Biochemist: A site that mixes nonpolar and charged side chains poses a chemical problem: a binder has to bury the greasy parts without leaving a charge stripped of water and unpartnered. Here the target is a PTS EIIB type-3 domain-containing protein from Coriobacteriaceae, and the binder is a nanobody.

The target sequence is: MKWMLCCFAGMTTSILGAKLEEEARGRGLDVEVKVFPIAEAESAMDGMQAILLGPHVKYMAEELAKTAGDIPIYIIPPQDFGMMNTKKIVDAVLEAIG

The starting nanobody is: QVQLQESGGGLVQAGGSLRLSCAASGGLSGFNMIAWFRQAPGKAREFAAGILLFDGSTDYEDSVKGRFTISRDNAKNTMYLQMNSLKPEDTAVYYCAATRVLDISGLPREKLYSYWGKGTQVTVSS

The two are predicted to dock like this:
């Protein structure tokens, strides 16, 4: 599975992406987290099973929903983002995918 | 393409009850938030009740809290709005809305909802 992760630019996004992959791998899931700047989200979303938005870019959810089709969009709660609560984030993404 | 269809509207006396239904033509699979919005004559459309399909958490507009209950059936194809102790102020067109966006605090945010029913009229007489 491929998940797109868009957050505020910086190393925190890459660290969270790696930790999400690690959490998924611990559950026996083959997940690749692809990190993109929010400006590239619409052009890069093809082939993704989910789009994860950090709290600082949640304002883009309305626009992305117009073009994402069947791809679910998960807005990471600020507390879970800040604490890197990867267990809760992976749980929510898997539920959103169904 | 998924389409939402409301039913169960009608005329009811004040103090009465109605149950609205919202059916999704492809089922509710893939949606993350479902809500009921209402529009009274001459007013903006407003949030009434919503549910996160993720964990079943609900949110309600204050004026309906304790009187309205949002739920879904066992087949996950239909959502319900149980409306009890109805008041004339509840008179409105009620819309079912759904989205693939999951925002835990975003149930009331109309702009997140990409799929809308055509609405069903609820009229509460005094």
């Amino acid at each position: 599975m491929k998940w797109m992760l868009c957050c505020f630019a910086g190393m925190t996004t890459s660290i969270l992406g790696a930790k999400l992959e690690e959490e998924a791998r611990g559950r026996g899931l083959d997940v690749e987290v692809k990190v993109f700047p929010i400006a590239e989200a619409e052009s890069a979303m093809d082939g993704m099973q989910a789009i994860l938005l950090g709290p600082h870019v949640k304002y883009m959810a309305e626009e992305l929903a117009k073009t994402a089709g069947d791809i679910p969009i998960y807005i990471i709660p600020p507390q879970d983002f800040g604490m890197m609560n990867t267990k809760k984030i992976v749980d929510a993404v898997l539920e959103a995918i169904g | 393409q998924v389409q939402l269809q409301e039913s169960g509207g009608g005329l009811v006396q004040a103090g009465g009850s109605l149950r609205l239904s919202c059916a999704a033509s492809g089922g509710l699979s893939g949606f993350n938030m479902i809500a009921w919005f209402r529009q009274a004559p001459g007013k903006a459309r407003e949030f009434a009740a919503g549910i996160l399909l993720f964990d079943g958490s609900t949110d309600y507009e204050d004026s309906v809290k304790g009187r309205f209950t949002i739920s879904r059936d066992n087949a996950k194809n239909t959502m319900y709005l149980q409306m009890n102790s109805l008041k004339p102020e509840d008179t409105a067109v009620y819309y079912c809305a759904a989205t693939r966006v999951l925002d835990i605090s975003g149930l009331p945010r109309e702009k997140l909802y990409s799929y809308w029913g055509k609405g069903t009229q609820v009229t509460v007489s005094s």

Structural biologist: All the structures and binding effects here are predicted, not measured. Numbering runs sequentially along each chain, without an antibody scheme. Each candidate is compared with the parent, the best design up to that point.

Biochemist: What comes of Phe31Leu, Asp55Ser, Val101Ile and Arg109Glu together?

Structural biologist: Predicted affinity increases greatly, and this candidate becomes the parent. The starting design has no reliable pose. Now Ile101, in the CDR3 loop, rests against target Ala61 and Ala65 on a helix and Ile73 and Ile75 on a strand, a nonpolar patch suited to a hydrocarbon side chain. Glu109, also in CDR3, forms a salt bridge with target Lys58, which arginine would probably repel. Leu31 in CDR1 and Ser55 in CDR2 make no lasting contact. The credit can't be divided among the four.

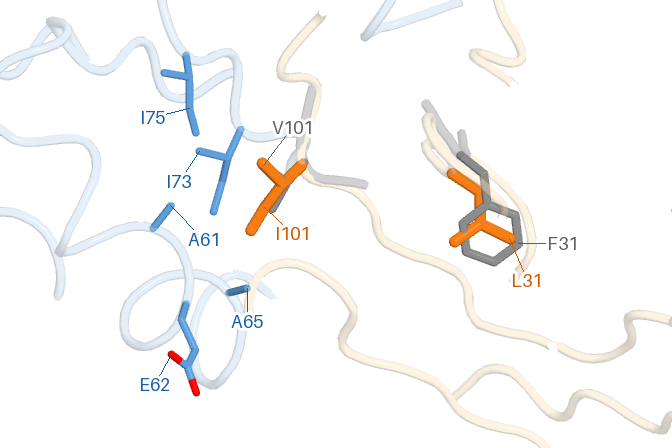
Val101Ile and Phe31Leu near target Ala61, Ala65, Ile73 and Ile75, with old side chains gray, new ones orange and target residues blue. Each close-up shows one of several predicted models, with close polar atoms joined by dashes; the description keeps to bonds found in a majority of the models.

Biochemist: What about Asp103Asn, in CDR3?

Structural biologist: It is predicted to weaken binding sharply, so the parent stays. Asp103 pairs with target Lys58 and lies against target Ile75; with asparagine, no dependable pose emerges. The amide is nearly the same shape but neutral, which suggests the negative charge matters.

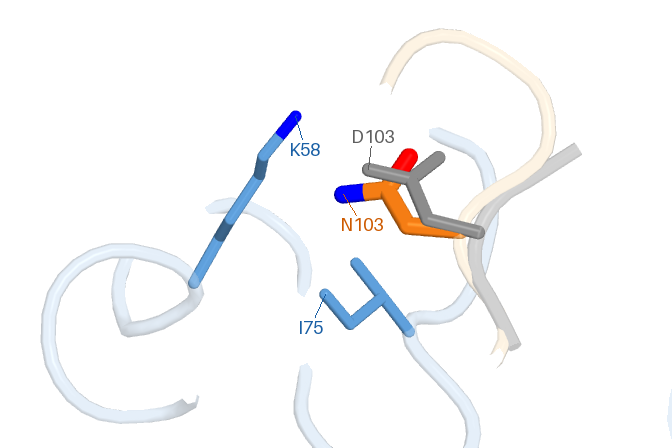
Asp103Asn laid onto the parent's pose, beside target Lys58 and Ile75.

Biochemist: And Ile101Phe with Lys111Asn, both in CDR3?

Structural biologist: The modelled interaction gets much weaker, and neither is kept. In the parent, Ile101 fills the patch between the target's helix and strand, while Lys111 only grazes target Glu62. The candidate has no clear pose. A rigid ring may be too bulky for that patch, though the lost lysine could contribute.

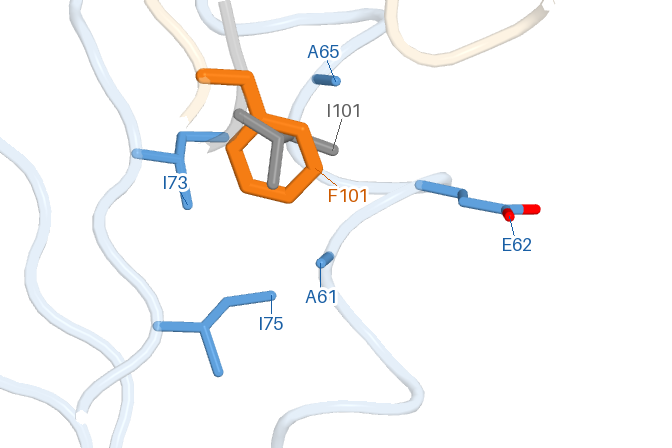
Ile101Phe among target Ala61, Glu62, Ala65, Ile73 and Ile75.

Biochemist: How does Ile34Leu with Ser105Asn fare?

Structural biologist: It ranks higher and becomes the parent. Neither position 34 in CDR1 nor 105 in CDR3 touches the target consistently, before or after, so the contacts don't explain the gain.

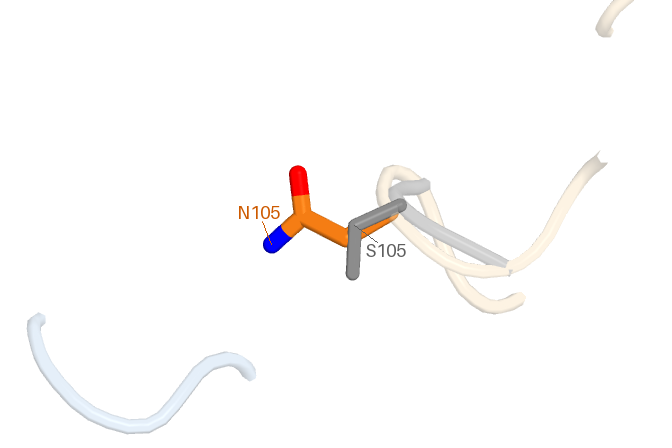
Ser105Asn, with no target residue close enough to draw.

Biochemist: Next is Arg100Thr, in CDR3.

Structural biologist: Predicted affinity decreases steeply, and arginine stays. Arg100 lies along target Asp70 and forms a salt bridge with it, while its backbone hydrogen-bonds to that of target Ile73. Threonine loses these interactions and merely brushes target Gly69, Ile71, Pro72 and Ile73. Its short, branched side chain probably can't reach far enough to engage that loop.

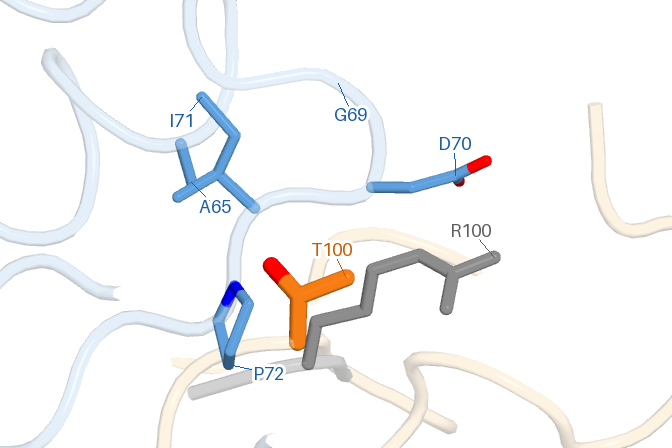
Arg100Thr beside target Gly69, Asp70, Ile71 and Pro72.

Biochemist: What does Ile101Leu do?

Structural biologist: This candidate ranks far lower and is dropped. Isoleucine's packing against target Ala61, Ala65, Ile73 and Ile75 gives way to an uncertain pose. Leucine has the same atoms but branches one carbon farther from the backbone. I infer that shape matters here, and that being hydrophobic isn't enough.

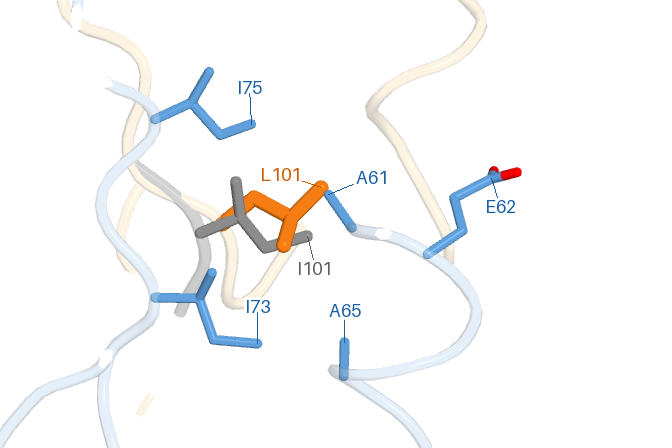
Ile101Leu among target Ala61, Ala65, Ile73 and Ile75.

Biochemist: Take Phe54Tyr in CDR2 with Leu102Asn in CDR3.

Structural biologist: Together they are predicted to weaken binding greatly, leaving the parent in place. Phe54 leans on target Glu95. Leu102 packs against target Tyr74, and its backbone hydrogen-bonds to the backbones of target Ile73 and Ile75, as strands do in a sheet. The candidate can't be placed reliably. Both changes add polarity at packing positions, and this pair doesn't separate their effects.

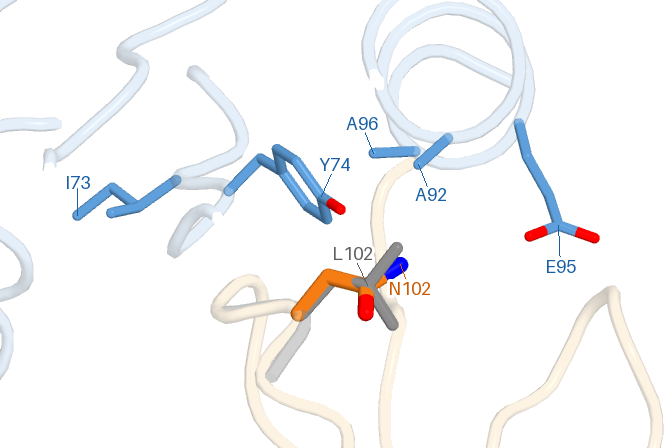
Leu102Asn near target Ile73, Tyr74, Ala92, Glu95 and Ala96.

Biochemist: And Leu102Asn with Glu109Leu?

Structural biologist: The modelled interaction again gets far weaker, with no settled pose, and both are discarded. The leucine against target Tyr74 turns polar, while the glutamate paired with target Lys58 turns nonpolar. Either mismatch could be responsible.

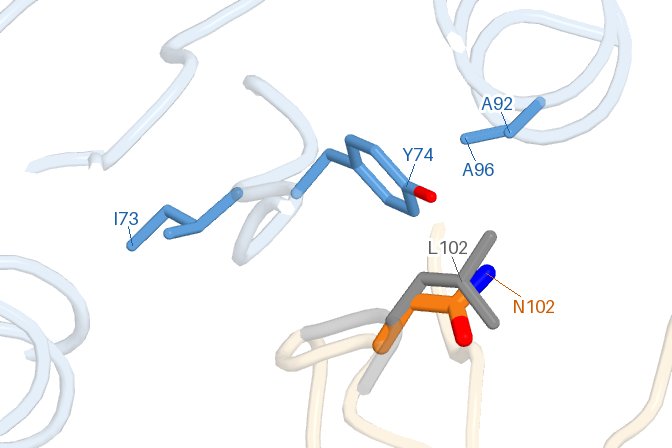
Leu102Asn beside target Ile73, Tyr74, Ala92 and Ala96.

Biochemist: What happens with Asn32Ser, in CDR1, and Ile101Arg?

Structural biologist: Predicted affinity decreases drastically, so the parent stands. Asn32 had rested on target Ala96 and Ile101 on the nonpolar patch, but now the pose is unresolved. Putting a long, charged side chain among alanines and isoleucines is the likelier cause, although serine's effect isn't isolated.

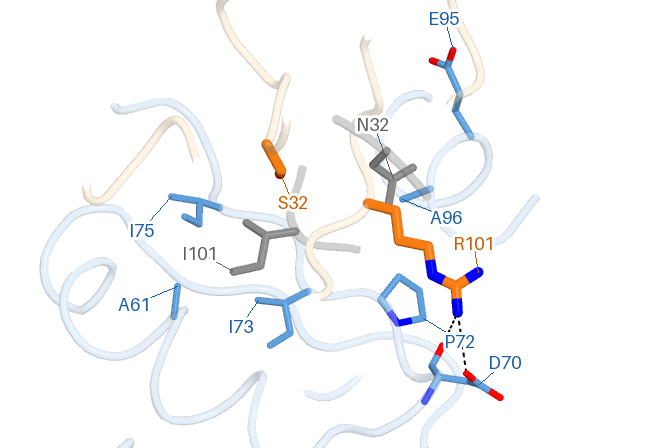
Ile101Arg and Asn32Ser near target Ala61, Ile73, Ile75 and Ala96.

Biochemist: How about Asn32Val with Arg100Gln?

Structural biologist: It ranks about level with the parent, which is retained. Val32 sits on target Ala96 as asparagine did. Gln100 gives up the salt bridge to target Asp70 but keeps the backbone bond to Ile73, packs against Ala65 and hydrogen-bonds to the backbone of Gly69 and Ile71. Elsewhere, binder Phe54 gains contact with target Gly98, and binder Ser55 hydrogen-bonds to target Glu95. These gains may offset the loss, so position 100 may need polar reach more than charge.

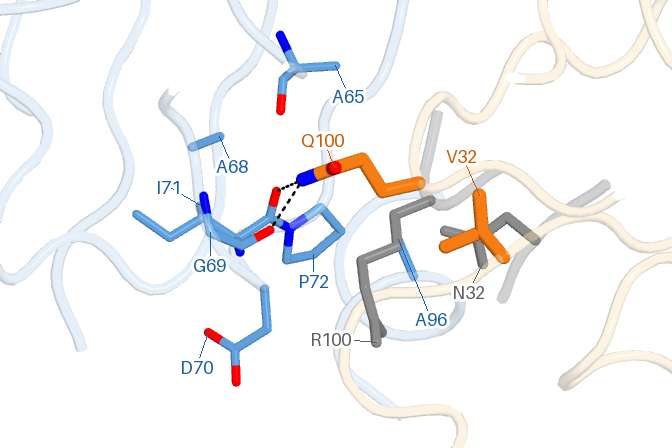
Arg100Gln and Asn32Val near target Ala65, Gly69, Asp70, Ile71 and Ala96.

Biochemist: What is the effect of Leu102Ile?

Structural biologist: It is predicted to weaken binding, and leucine stays. Isoleucine preserves the backbone bonds to target Ile73 and Ile75 and the packing on Tyr74, and even reaches Ala96. However, binder Asn32 loses target Ala96, and binder Lys111 loses its light contact with target Glu62. Branching nearer the backbone may shift how the loops sit.

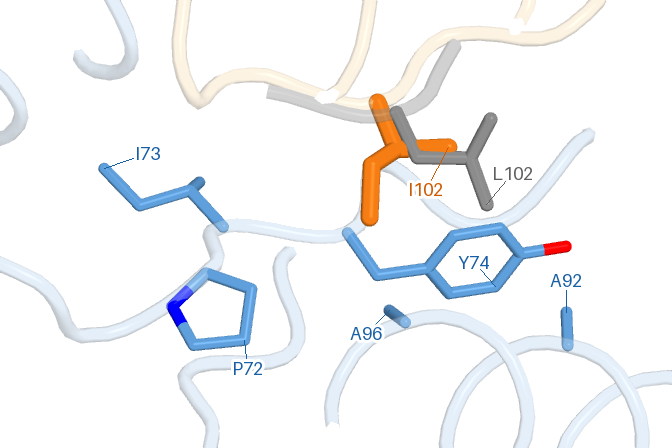
Leu102Ile beside target Ile73, Tyr74, Ala92 and Ala96.

Biochemist: Then Asn32Asp with Tyr115Glu?

Structural biologist: That candidate ranks much lower and is set aside. Asp32 still touches target Ala96. In CDR3, Glu115 lacks tyrosine's faint contact with target Gly69, and binder Lys111 leaves target Glu62. Such small losses hardly explain the drop. The new negative charges may be unwelcome near target acids such as Asp70 and Glu95.

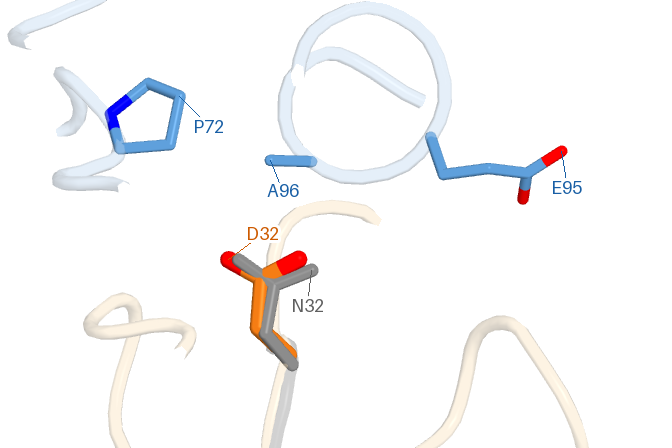
Asn32Asp near target Pro72, Glu95 and Ala96.

Biochemist: What about Glu109Gln alone?

Structural biologist: The modelled interaction gets much weaker, so glutamate is kept. Its salt bridge with target Lys58 dwindles to a glancing contact with glutamine. As at position 103, an amide of similar size fails to replace an acid, which points to charge.

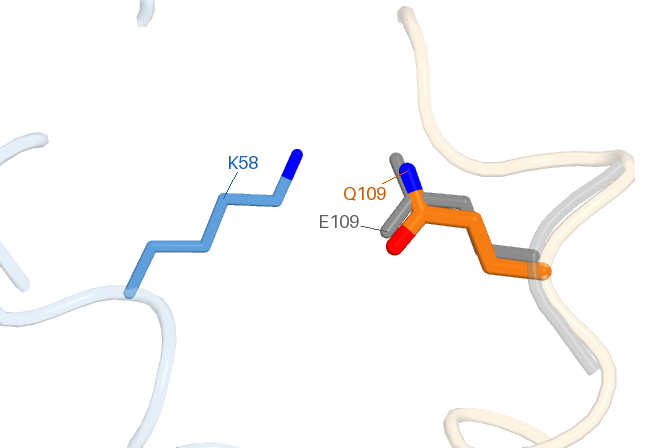
Glu109Gln beside target Lys58.

Biochemist: How do Phe54Ala and Ile104Leu do together?

Structural biologist: Predicted affinity increases, making this the new parent. Ala54 still touches target Glu95, so that contact needs no aromatic ring. In CDR3, Ile104 had packed against target Pro77, whereas Leu104 only skims Pro77 and Tyr74. The contacts offer no clear reason for the gain, and neither change can claim it alone.

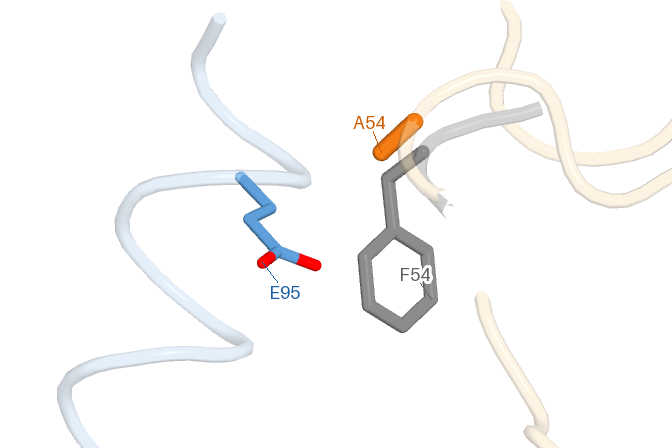
Phe54Ala beside target Glu95.

Biochemist: And Pro108Ser, in CDR3?

Structural biologist: Predicted affinity is essentially unchanged, and the parent keeps its proline. Neither residue holds a contact with the target, and the loop apparently tolerates losing proline's rigidity.

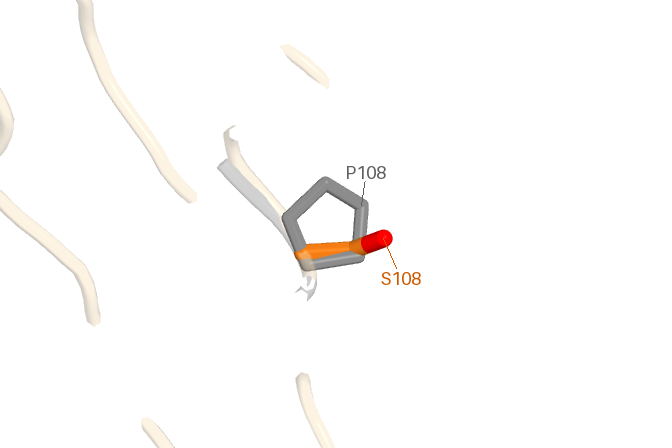
Pro108Ser, with no target residue near enough to show.

Biochemist: What follows from Leu53Asn, in CDR2?

Structural biologist: It is predicted to strengthen binding and is carried into the parent. Position 53 has no persistent target contact with either side chain. An effect on loop conformation or solvation is possible, but the contacts don't say.

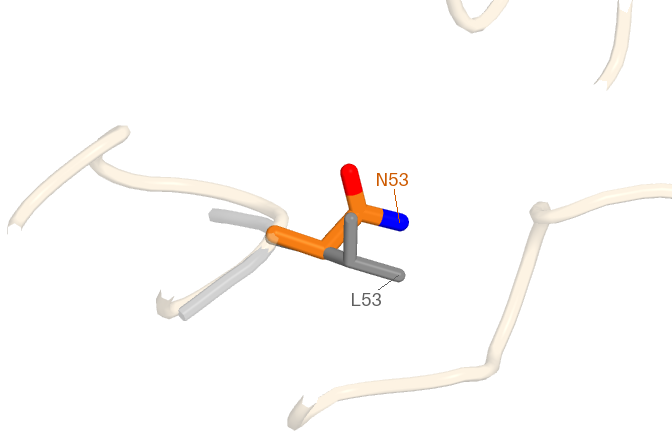
Leu53Asn, with no target residue within drawing range.

Biochemist: Consider Glu109Arg with Tyr115Lys.

Structural biologist: The pair ranks far lower and isn't adopted. Arg109 puts a positive charge close to target Lys58, where glutamate made a salt bridge, and Lys115 loses the slight touch on target Gly69. Repulsion fits the glutamine result, though the change at 115 may add to the cost.

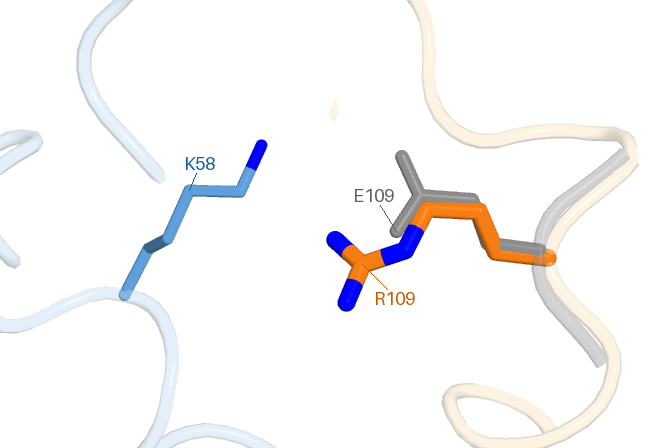
Glu109Arg next to target Lys58.

Biochemist: What of Leu102Phe, Asp103Glu, Glu109Ala and Ser114Asp, all in CDR3?

Structural biologist: Predicted affinity decreases heavily, and none is kept. In this parent, Leu102 packs against target Tyr74, Ala92 and Ala96, both acids pair with target Lys58, and Ser114 just grazes target Ala65. The candidate has no trustworthy pose. It enlarges the leucine, lengthens one acid, removes the other and adds a charge at the rim, so no single cause stands out.

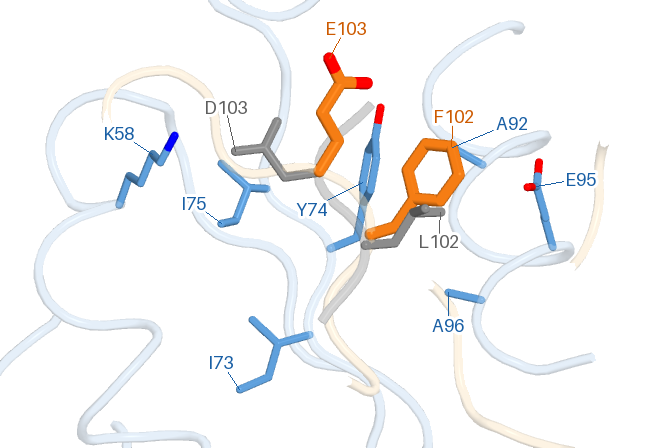
Leu102Phe and Asp103Glu laid onto the parent's pose, near target Lys58, Tyr74, Ile75, Ala92 and Ala96.

Biochemist: And Leu102Asn by itself?

Structural biologist: The modelled interaction gets far weaker, and the parent stays. Leucine's backbone pairing and its packing on target Tyr74, Ala92 and Ala96 give way to an undefined pose. Asparagine could in principle make the same backbone bonds, so nonpolar packing probably holds this segment in place. This change may also suffice to explain the earlier pairs that contained it.

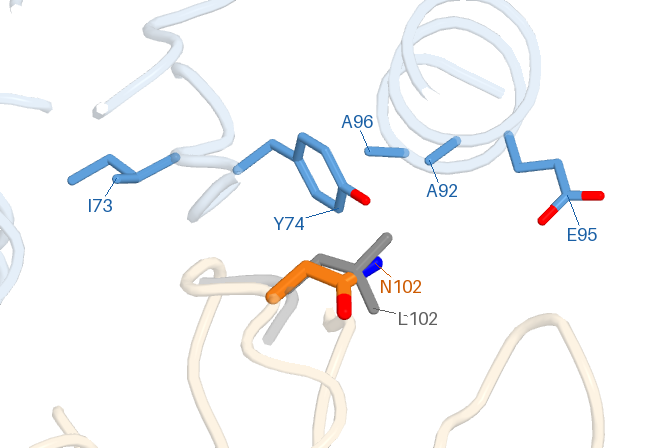
Leu102Asn among target Ile73, Tyr74, Ala92, Glu95 and Ala96.

Biochemist: Which design comes out best overall?

Structural biologist: The one completed by Leu53Asn, which also carries Phe31Leu, Ile34Leu, Phe54Ala, Asp55Ser, Val101Ile, Ile104Leu, Ser105Asn and Arg109Glu. It ranks far higher than the start, and its interface is predicted with confidence.

Its sequence is: QVQLQESGGGLVQAGGSLRLSCAASGGLSGLNMLAWFRQAPGKAREFAAGILNASGSTDYEDSVKGRFTISRDNAKNTMYLQMNSLKPEDTAVYYCAATRILDLNGLPEEKLYSYWGKGTQVTVSS

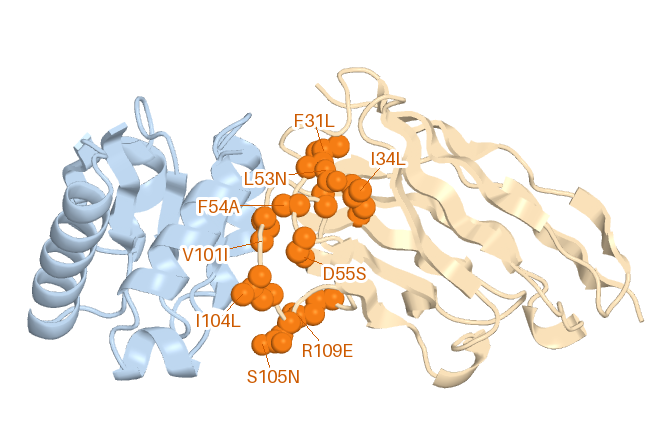
The final complex, with the target pale blue, the binder pale orange and side chains that differ from the start as orange spheres.

Biochemist: So what does this target want from a binder?

Structural biologist: The predictions favor a CDR3 that pairs its backbone with the target strand at Ile73 and Ile75, supported by well-fitted aliphatic side chains. That means isoleucine at binder position 101, against target Ala61, Ala65, Ile73 and Ile75, and leucine at 102, against target Tyr74, Ala92 and Ala96. They favor acids at both 103 and 109, facing target Lys58. Position 100 suits a long polar side chain that reaches the target's Asp70 loop: arginine, or possibly glutamine. At the edge, binder Asn32 and Ala54 rest on target Ala96 and Glu95, and these positions seem more tolerant.

The predictions disfavor swapping isomers at 101 or 102, making 102 polar, putting threonine at 100 and neutralizing either acid. On evidence from combined changes only, they also argue against rings at 101 or 102, positive charge at 101 or 109, and added acids at 32 and 115.